Nanobody substitutions at a strand and helix surface of a VCH-CASS1 domain protein

The surface covered by this nanobody lies near the C-terminal end of the target sequence, where a strand leads through a tryptophan-bearing loop into a helix. The target is the integron cassette protein VCH-CASS1 chain domain-containing protein from Paenibacillus, and the binder is a VHH of 124 residues. All structures and outcomes here are computed, and none is confirmed by experiment.

Target sequence: MIVLTNSDQMREYLRGVLARAGHHAQNVEACIMALFGGVIAYKDKGTHLEVKEHDGDMKNVLRAQIKGKRYAFTYNHDGQCIEMREDSTRGSVKVSFDDNWTLSRIRTLFASL

Starting binder: EVQLVESGGGLVQPGGSLRLSCAASRFDNHYPFYYWVRQAPGKGLEWVSEILVVGSLTKYPDSVKGRFTISRDNAKNTLYLQMNSLRPEDTAVYYCAADRGNSDPDISGDYDYRGQGTLVTVSS

The two are predicted to dock like this:
């Protein structure tokens, strides 16, 4: 896992995720932007976002701590959705997001975790 | 596909209490918002409770706030509505409903899944 500690790292991560979504996951492009903003806005103060790395490249896996609990956000190709999982990519799926979600409902979810 | 079956309706006197149950076939990760809605005779659907099955959200409109309580039992895939201090205007068919994150509770009842309903009659 790589810790995102500055805006340049966040920029590199987000641009990579959006580029890969444009090729493989068009049903989740809009919600990627909303979820990234939601995670930044609602993560626990003083904690960092973590991303998965493979061969030096950032992957489409994000971990954050929200209200004392850790969540992993990962793409499910077969389900055409972004899964919020408990703790890690091996944790249970708590919520599945796609572009049918409104921003209002995403905000409500994060505020109520 | 989520299947919802409501139960627990009946006749109750004003000021009384009643607990409704909603058996879900499963809680689906794509449908994390659950609702109780009601339809009084000759009226449209009215939202009366919302619960998020992840985290701690519950919401109520002013018409029932303080009197109704939504809850869930994840082990039983069951939602409940505890109704206290019942009034004649609470008379309605009550439905349990599920929706993905594409609807606001203040918008009309185009829920993805809705049960067949259970009748609550509040009368002397």
């Amino acid at each position: 896992m790589i810790v995102l500690t500055n805006s340049d790292q966040m920029r590199e991560y987000l641009r990579g995720v959006l580029a890969r979504a444009g090729h493989h996951a068009q049903n989740v492009e809009a919600c990627i932007m909303a979820l990234f903003g939601g995670v930044i806005a609602y993560k626990d103060k003083g904690t960092h976002l973590e991303v998965k790395e493979h061969d030096g490249d950032m992957k489409n896996v994000l971990r954050a701590q929200i209200k004392g609990k850790r969540y992993a956000f990962t793409y499910n190709h077969d389900g055409q959705c972004i899964e919020m999982r408990e703790d890690s990519t091996r944790g249970s799926v708590k919520v599945s997001f796609d572009d049918n979600w409104t921003l209002s409902r995403i905000r409500t979810l994060f505020a109520s975790l | 596909e989520v299947q919802l079956v409501e139960s627990g309706g009946g006749l109750v006197q004003p000021g009384g209490s009643l607990r409704l149950s909603c058996a879900a076939s499963r809680f689906d990760n794509h449908y994390p918002f659950y609702y109780w809605v009601r339809q009084a005779p000759g009226k449209g659907l009215e939202w009366v409770s919302e619960i998020l099955v992840v985290g701690s959200l519950t919401k109520y409109p002013d018409s029932v706030k303080g009197r109704f309580t939504i809850s869930r039992d994840n082990a039983k895939n069951t939602l409940y509505l505890q109704m206290n201090s019942l009034r004649p205007e609470d008379t309605a068919v009550y439905y349990c409903a599920a929706d993905r994150g594409n609807s606001d509770p203040d918008i009309s009842g185009d829920y993805d899944y809705r049960g067949q309903g259970t009748l609550v009659t509040v009368s002397s």

Numbering runs sequentially along each chain and follows no antibody scheme. At the start, the binder's CDR1 loop lies against target Val93 to Ser96 and reaches target Trp101 and Arg105. CDR2 meets the helix from target Arg105 to Ser112, and CDR3 follows the stretch leading into it. Each variant is made from, and compared with, the best design so far, called the baseline.

We begin with p.Ser56Asp in CDR2, which, if tested, is predicted to come out level with the baseline. Binder Ser56 makes a backbone-to-backbone hydrogen bond with target Ser112, and its hydroxyl also bonds to that residue's backbone. Aspartate keeps the main-chain bond and loses the other, which suggests that the hydroxyl contributes little. Serine stays.

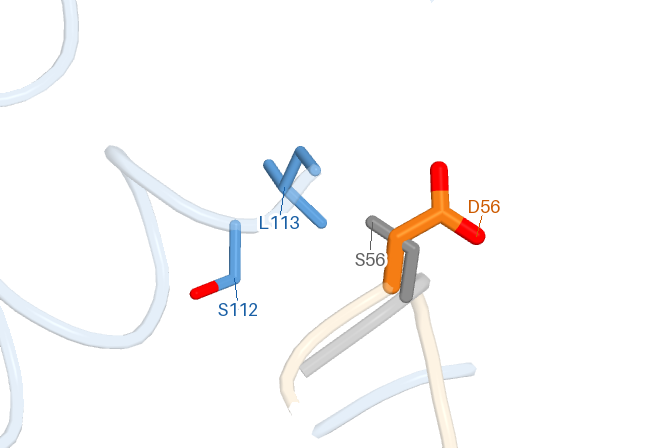
The site of p.Ser56Asp, with the old side chain in gray, the new one in orange, and target Ser112 and Leu113 in blue. In every panel, a dashed line is a polar contact in that particular model; a bond that most other predictions lack is treated as absent in the text.

After p.Asn29Ser in CDR1 together with p.Ser103Gly in CDR3, predicted binding improves. Binder Ser29 keeps the packing against target Val93 and Val95 and the backbone bond with Ser96, gives up contact with Lys94, and adds a side-chain hydrogen bond to Ser96. Binder position 103 loses a backbone hydrogen bond to target Arg105 and now only grazes it. The new bond may help, but the two substitutions cannot be credited separately. Both enter the baseline.

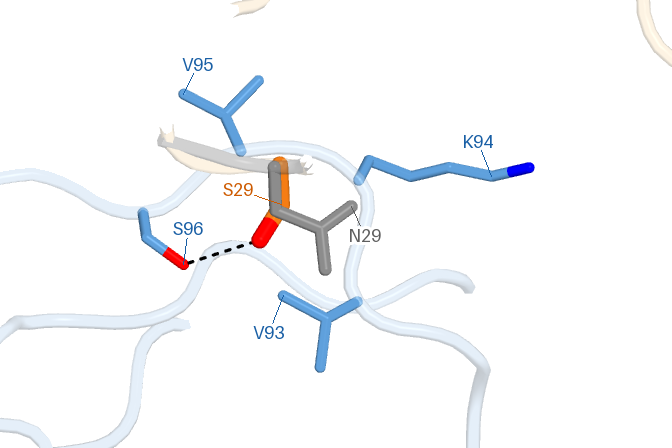
The substitution p.Asn29Ser beside target Val93, Lys94, Val95 and Ser96.

The variant p.Phe33Leu, in CDR1, underperforms the baseline by a wide computed margin. Binder Phe33 rests against target Trp101 and Arg105, whereas with leucine the binder cannot be placed reliably. An aromatic ring suits both an indole and a guanidinium group, so leucine may lack the flat face this site needs. Phenylalanine is kept.

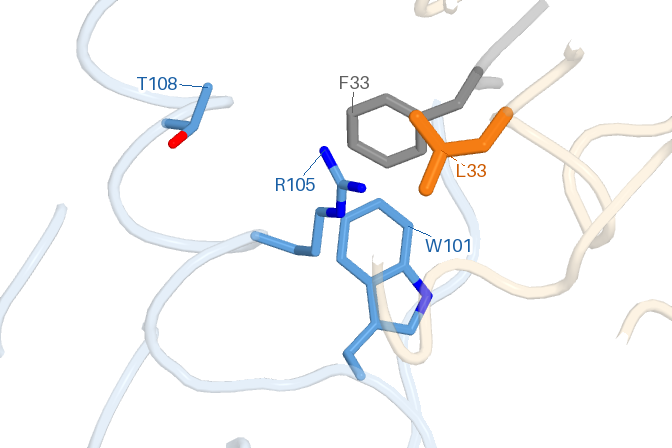
The substitution p.Phe33Leu with target Trp101, Arg105 and Thr108.

If p.Ser29Trp is tested, it is expected to fall far behind the baseline. Binder Ser29 fits against target Val93 and Val95 while bonding to Ser96, and the tryptophan variant yields no trustworthy complex. A plausible reading is that the large indole keeps the binder's backbone from approaching the target strand. The substitution is dropped.

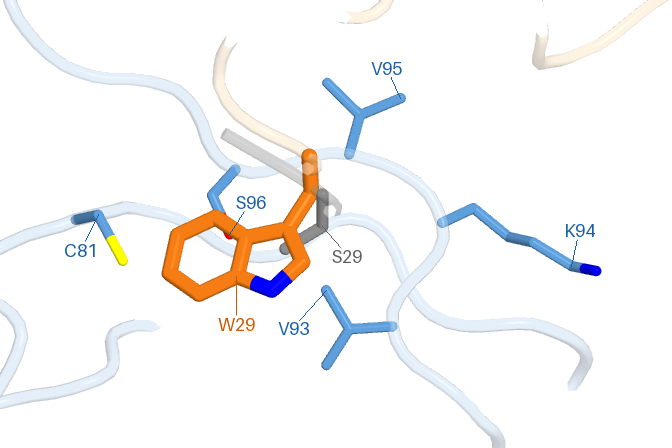
The substitution p.Ser29Trp among target Cys81 and Val93 to Ser96.

With p.Ser29Asp, modelled binding deteriorates sharply. There is no dependable structure from which to read new contacts. Size alone is an unlikely cause, since aspartate is about as large as the starting asparagine, which does sit against the strand. Placing a charge beside the target's two valines probably carries a cost in lost hydration. Serine remains.

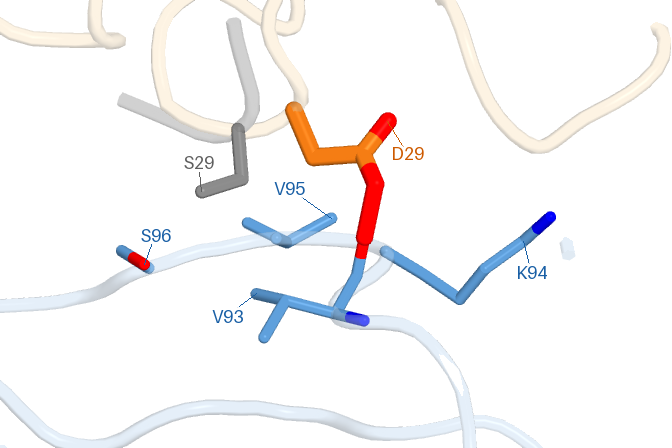
The substitution p.Ser29Asp next to target Val93 to Ser96.

Set against the baseline, p.Ser29His underperforms in the prediction. Histidine keeps the backbone bond with target Ser96, lies against Val93, Lys94 and Val95, and adds a hydrogen bond to the backbone of Val93. It lacks serine's side-chain bond to target Ser96, however, and the added contacts apparently fail to make up for that loss or for the extra bulk. It is not carried forward.

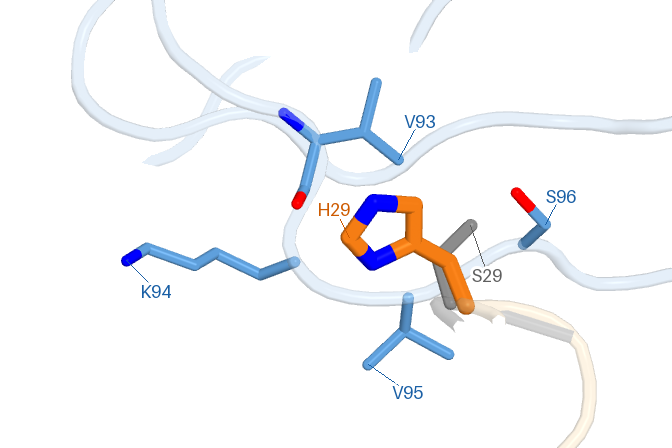
The substitution p.Ser29His with target Val93, Lys94, Val95 and Ser96.

A test of p.Ser29Lys should, by prediction, leave it far behind the baseline. Serine's packing and hydrogen bonds along the target strand give way to an uncertain placement of the whole binder. Lysine is both long and charged, and with aspartate also faring badly, this spot seems to welcome neither sign of charge. The baseline stands.

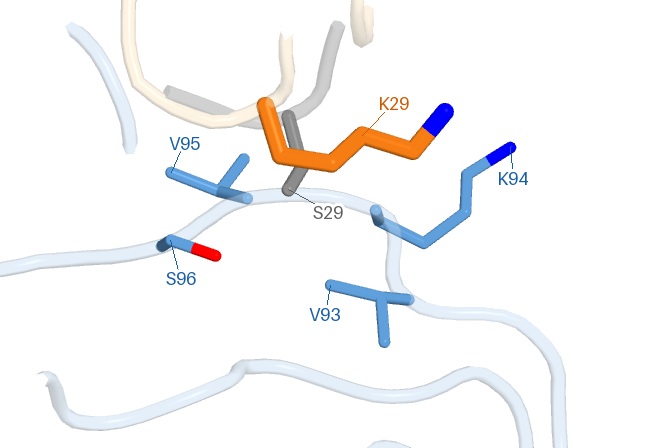
The substitution p.Ser29Lys alongside target Val93 to Ser96.

After p.Arg100Gln in CDR3, predicted binding remains comparable. Binder Arg100 forms a salt bridge with target Asp98 in the starting design, but in the present baseline it only brushes target Asn100, and glutamine does the same. So marginal a side chain can apparently lose its charge at little cost. Arginine is retained.

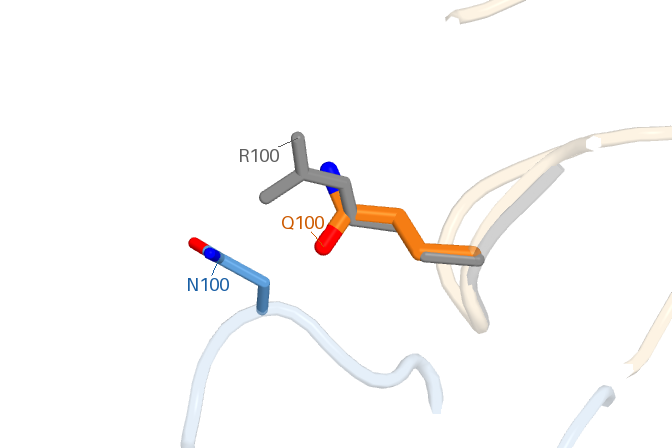
The binder substitution p.Arg100Gln near target Asn100.

The computed standing of p.Phe33Ile is far below the baseline. The ring that lies against target Trp101 and Arg105 is gone, and no convincing bound arrangement emerges. Isoleucine and leucine branch differently yet fare alike, which supports the inference that hydrophobicity alone is insufficient here. Binder Phe33 stays.

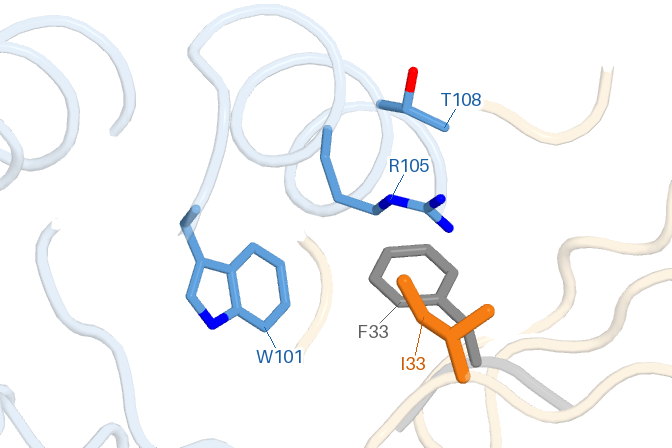
The substitution p.Phe33Ile beside target Trp101, Arg105 and Thr108.

If p.Leu57Tyr in CDR2 and p.Gly101Val in CDR3 are tested together, they are expected to finish level with the baseline. Binder Leu57 only skims target Thr108 and Ser112, while tyrosine settles against Thr108. Valine loses glycine's backbone bond with target Thr102 and finds no lasting contact. Elsewhere, binder Val54 gains packing with target Val95, binder Asn102 with target Trp101, and the backbone of binder Gly103 bonds to target Arg105. Gains and losses may cancel, and neither substitution is adopted.

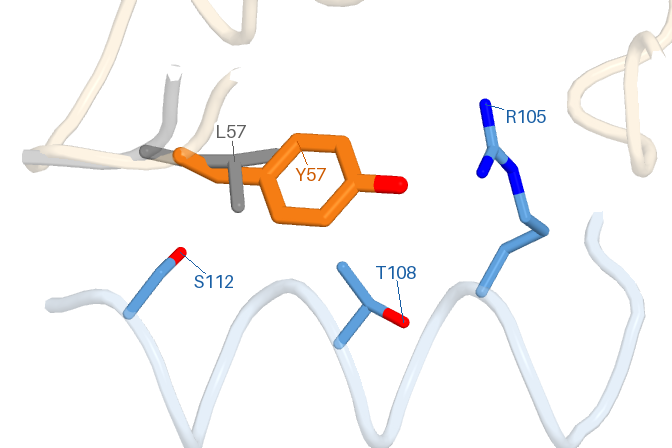
The substitution p.Leu57Tyr with target Arg105, Thr108 and Ser112.

Following p.Ser29Val with p.Ser56Asp, predicted binding deteriorates greatly. The baseline's serines bond to target Ser96 and Ser112 respectively, but this complex is too uncertain to describe. Since p.Ser56Asp alone is neutral in the starting design, suspicion falls on valine, which has no hydroxyl and branches close to the backbone. The pair does not isolate that effect, and both are discarded.

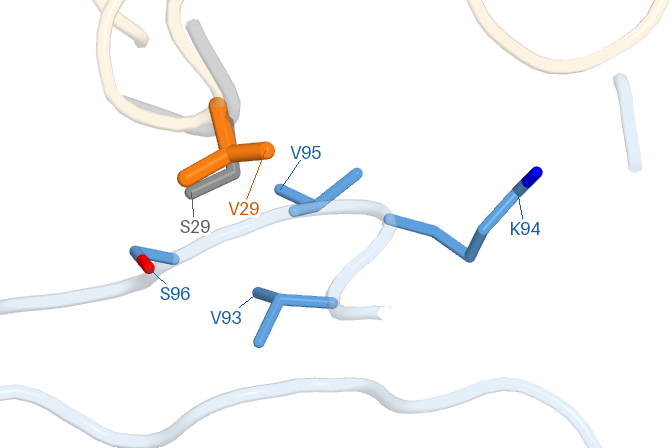
The substitution p.Ser29Val beside target Val93 to Ser96.

The CDR3 pair p.Gly101Lys and p.Asn102Phe matches the baseline in the computed ranking. Binder position 101 trades its backbone bond with target Thr102 for packing against target Asn100. Binder position 102 leaves that same asparagine and makes only glancing contact with target Arg105, while binder Phe33 gains contact with target Thr108. The loop seems able to redistribute its contacts without net benefit, so the baseline is unchanged.

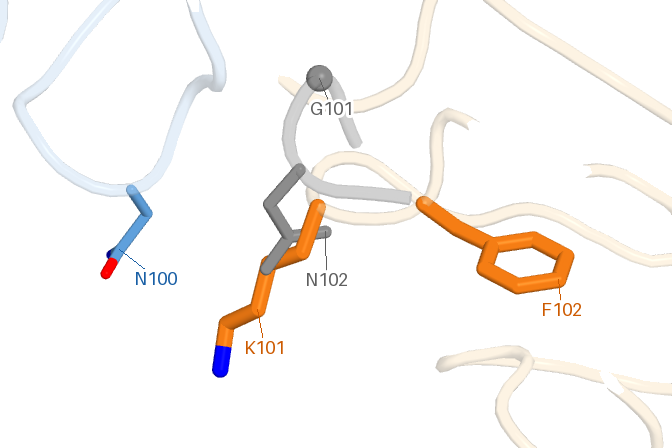
The substitutions p.Asn102Phe and p.Gly101Lys near target Asn100, with the old binder laid onto the new pose.

If p.Asp106Arg in CDR3 is tested, it is predicted to come out ahead of the baseline. Binder Asp106 has no persistent target contact, and the arginine lies close to target Arg105, where like charges would ordinarily repel. Binder Leu57 gains packing against target Ser112, which may reflect a small shift in seating, but the contacts do not clearly explain the improvement. The substitution joins the baseline.

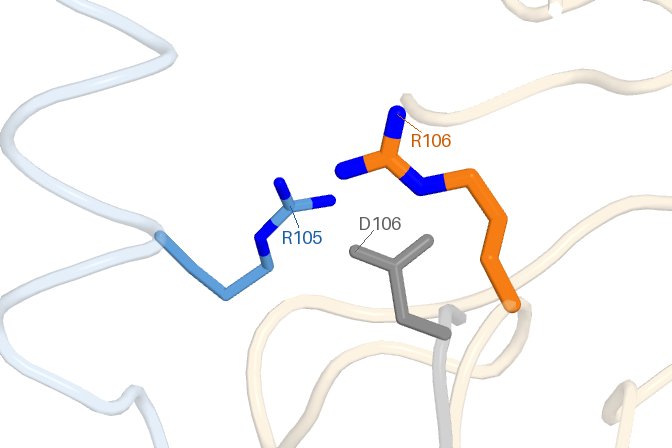
The binder substitution p.Asp106Arg near target Arg105.

When p.Ser56Asp is made in this new baseline, modelled binding remains comparable. Here serine and aspartate each make just the backbone bond with target Ser112. A contact through the main chain can survive a change of side chain, which fits the neutral result in both backgrounds. Serine is again kept.

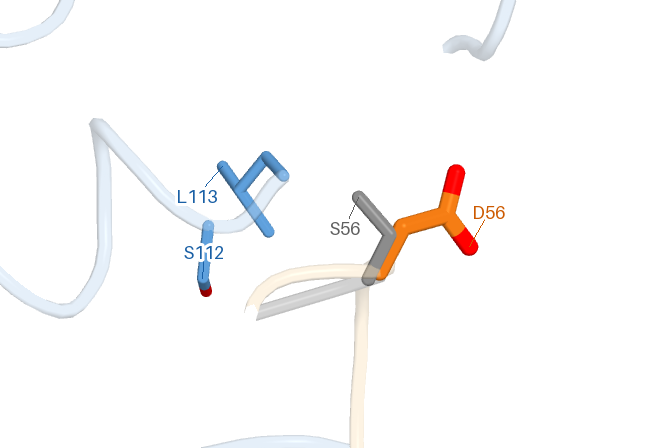
The substitution p.Ser56Asp beside target Ser112 and Leu113.

Combining p.Gly55Ile in CDR2 with p.Asn102Thr in CDR3 gives a variant predicted to underperform the baseline severely. Beforehand, binder Gly55 lightly touches target Ser112 and Leu113, and binder Asn102 rests on target Asn100. Afterward, the binder has no reliable placement. Isoleucine could crowd the end of the helix or strain a turn that needs glycine, although threonine's share is unknown. Neither is retained.

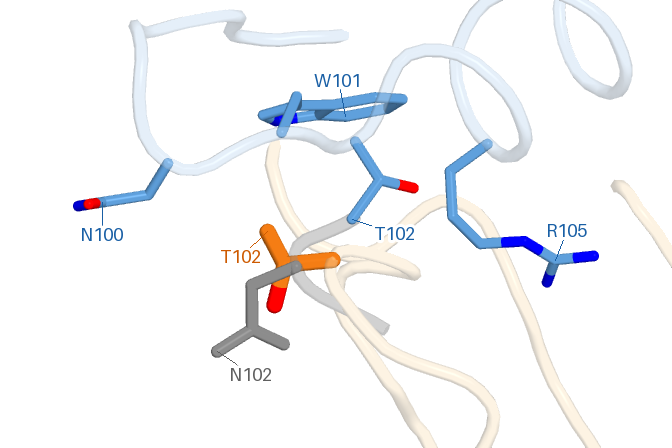
The substitution p.Asn102Thr with target Asn100, Trp101, Thr102 and Arg105, the variant laid onto the earlier design's pose.

Put to a test, p.Ser29Phe is expected to trail the baseline by a long way. No credible complex replaces the one in which serine meets target Val93, Val95 and Ser96. Neighboring valines might seem to invite a hydrophobic ring, but as with tryptophan, bulk and the missing hydroxyl probably outweigh that attraction. Binder Ser29 remains.

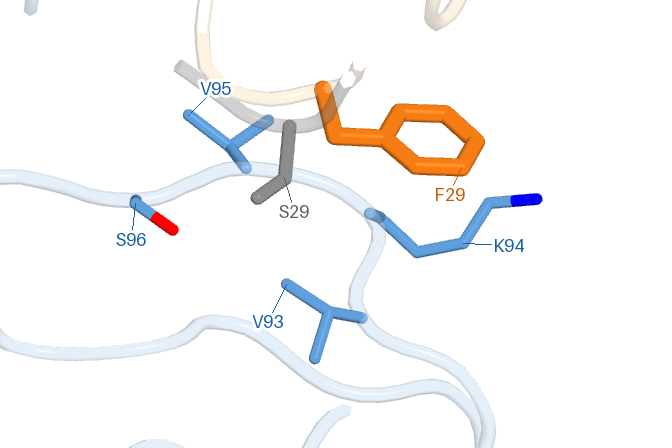
The substitution p.Ser29Phe next to target Val93 to Ser96.

After p.Asn102Ser, computed binding is much the same. Serine lies against target Asn100 just as the binder's asparagine does, so this contact does not appear to require an amide side chain. The baseline keeps asparagine.

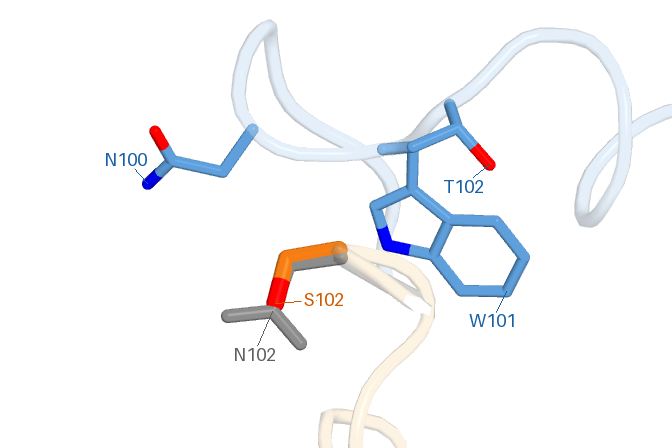
The binder substitution p.Asn102Ser with target Asn100, Trp101 and Thr102.

The variant p.Asp99Asn, in CDR3, outperforms the baseline in the prediction. Neither residue holds a steady contact with the target, so the interface offers no direct explanation. Removing a negative charge while preserving shape might influence how the loop sits, but that is conjecture. The substitution is carried forward.

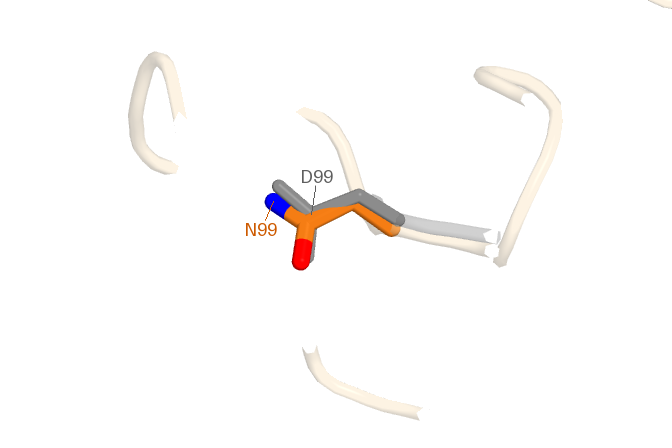
The substitution p.Asp99Asn, with no target residue close enough to be drawn.

The best design overall carries p.Asn29Ser, p.Asp99Asn, p.Ser103Gly and p.Asp106Arg. It ranks far above the start in predicted binding, and its interface is modelled with confidence.

Final binder: EVQLVESGGGLVQPGGSLRLSCAASRFDSHYPFYYWVRQAPGKGLEWVSEILVVGSLTKYPDSVKGRFTISRDNAKNTLYLQMNSLRPEDTAVYYCAANRGNGDPRISGDYDYRGQGTLVTVSS

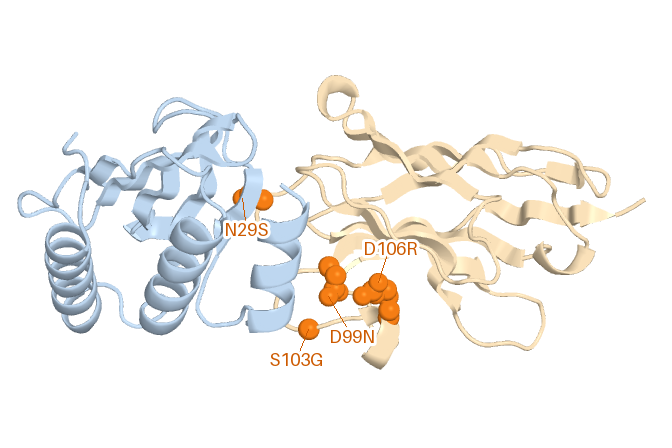
The whole final complex, with the target in pale blue, the binder in pale orange and the side chains that differ from the start as orange spheres.

The predictions favor a binder anchored through CDR1. Binder position 29 does best with a small, uncharged polar side chain, serine, which fits against target Val93 and Val95 and bonds to Ser96. Position 33 favors aromatic phenylalanine against target Trp101 and Arg105. Around these, binder Tyr35 hydrogen-bonds to target Arg105, binder Glu50 forms a salt bridge with it, and binder Pro32, Leu52 and Val54 cover hydrophobic target residues, although no variant probes these positions.

The binder's periphery looks more permissive. Position 56 accepts serine or aspartate, and positions 57, 100, 101 and 102 tolerate some changes without gain. In CDR3, the predictions prefer asparagine at 99 and arginine at 106 to aspartate, for reasons the contacts leave open, while glycine at 103 is supported only in company with Ser29. They argue against bulky or charged residues at 29 and against leucine or isoleucine at 33, and, with the doubt that attends paired substitutions, against valine at 29 and isoleucine in place of Gly55.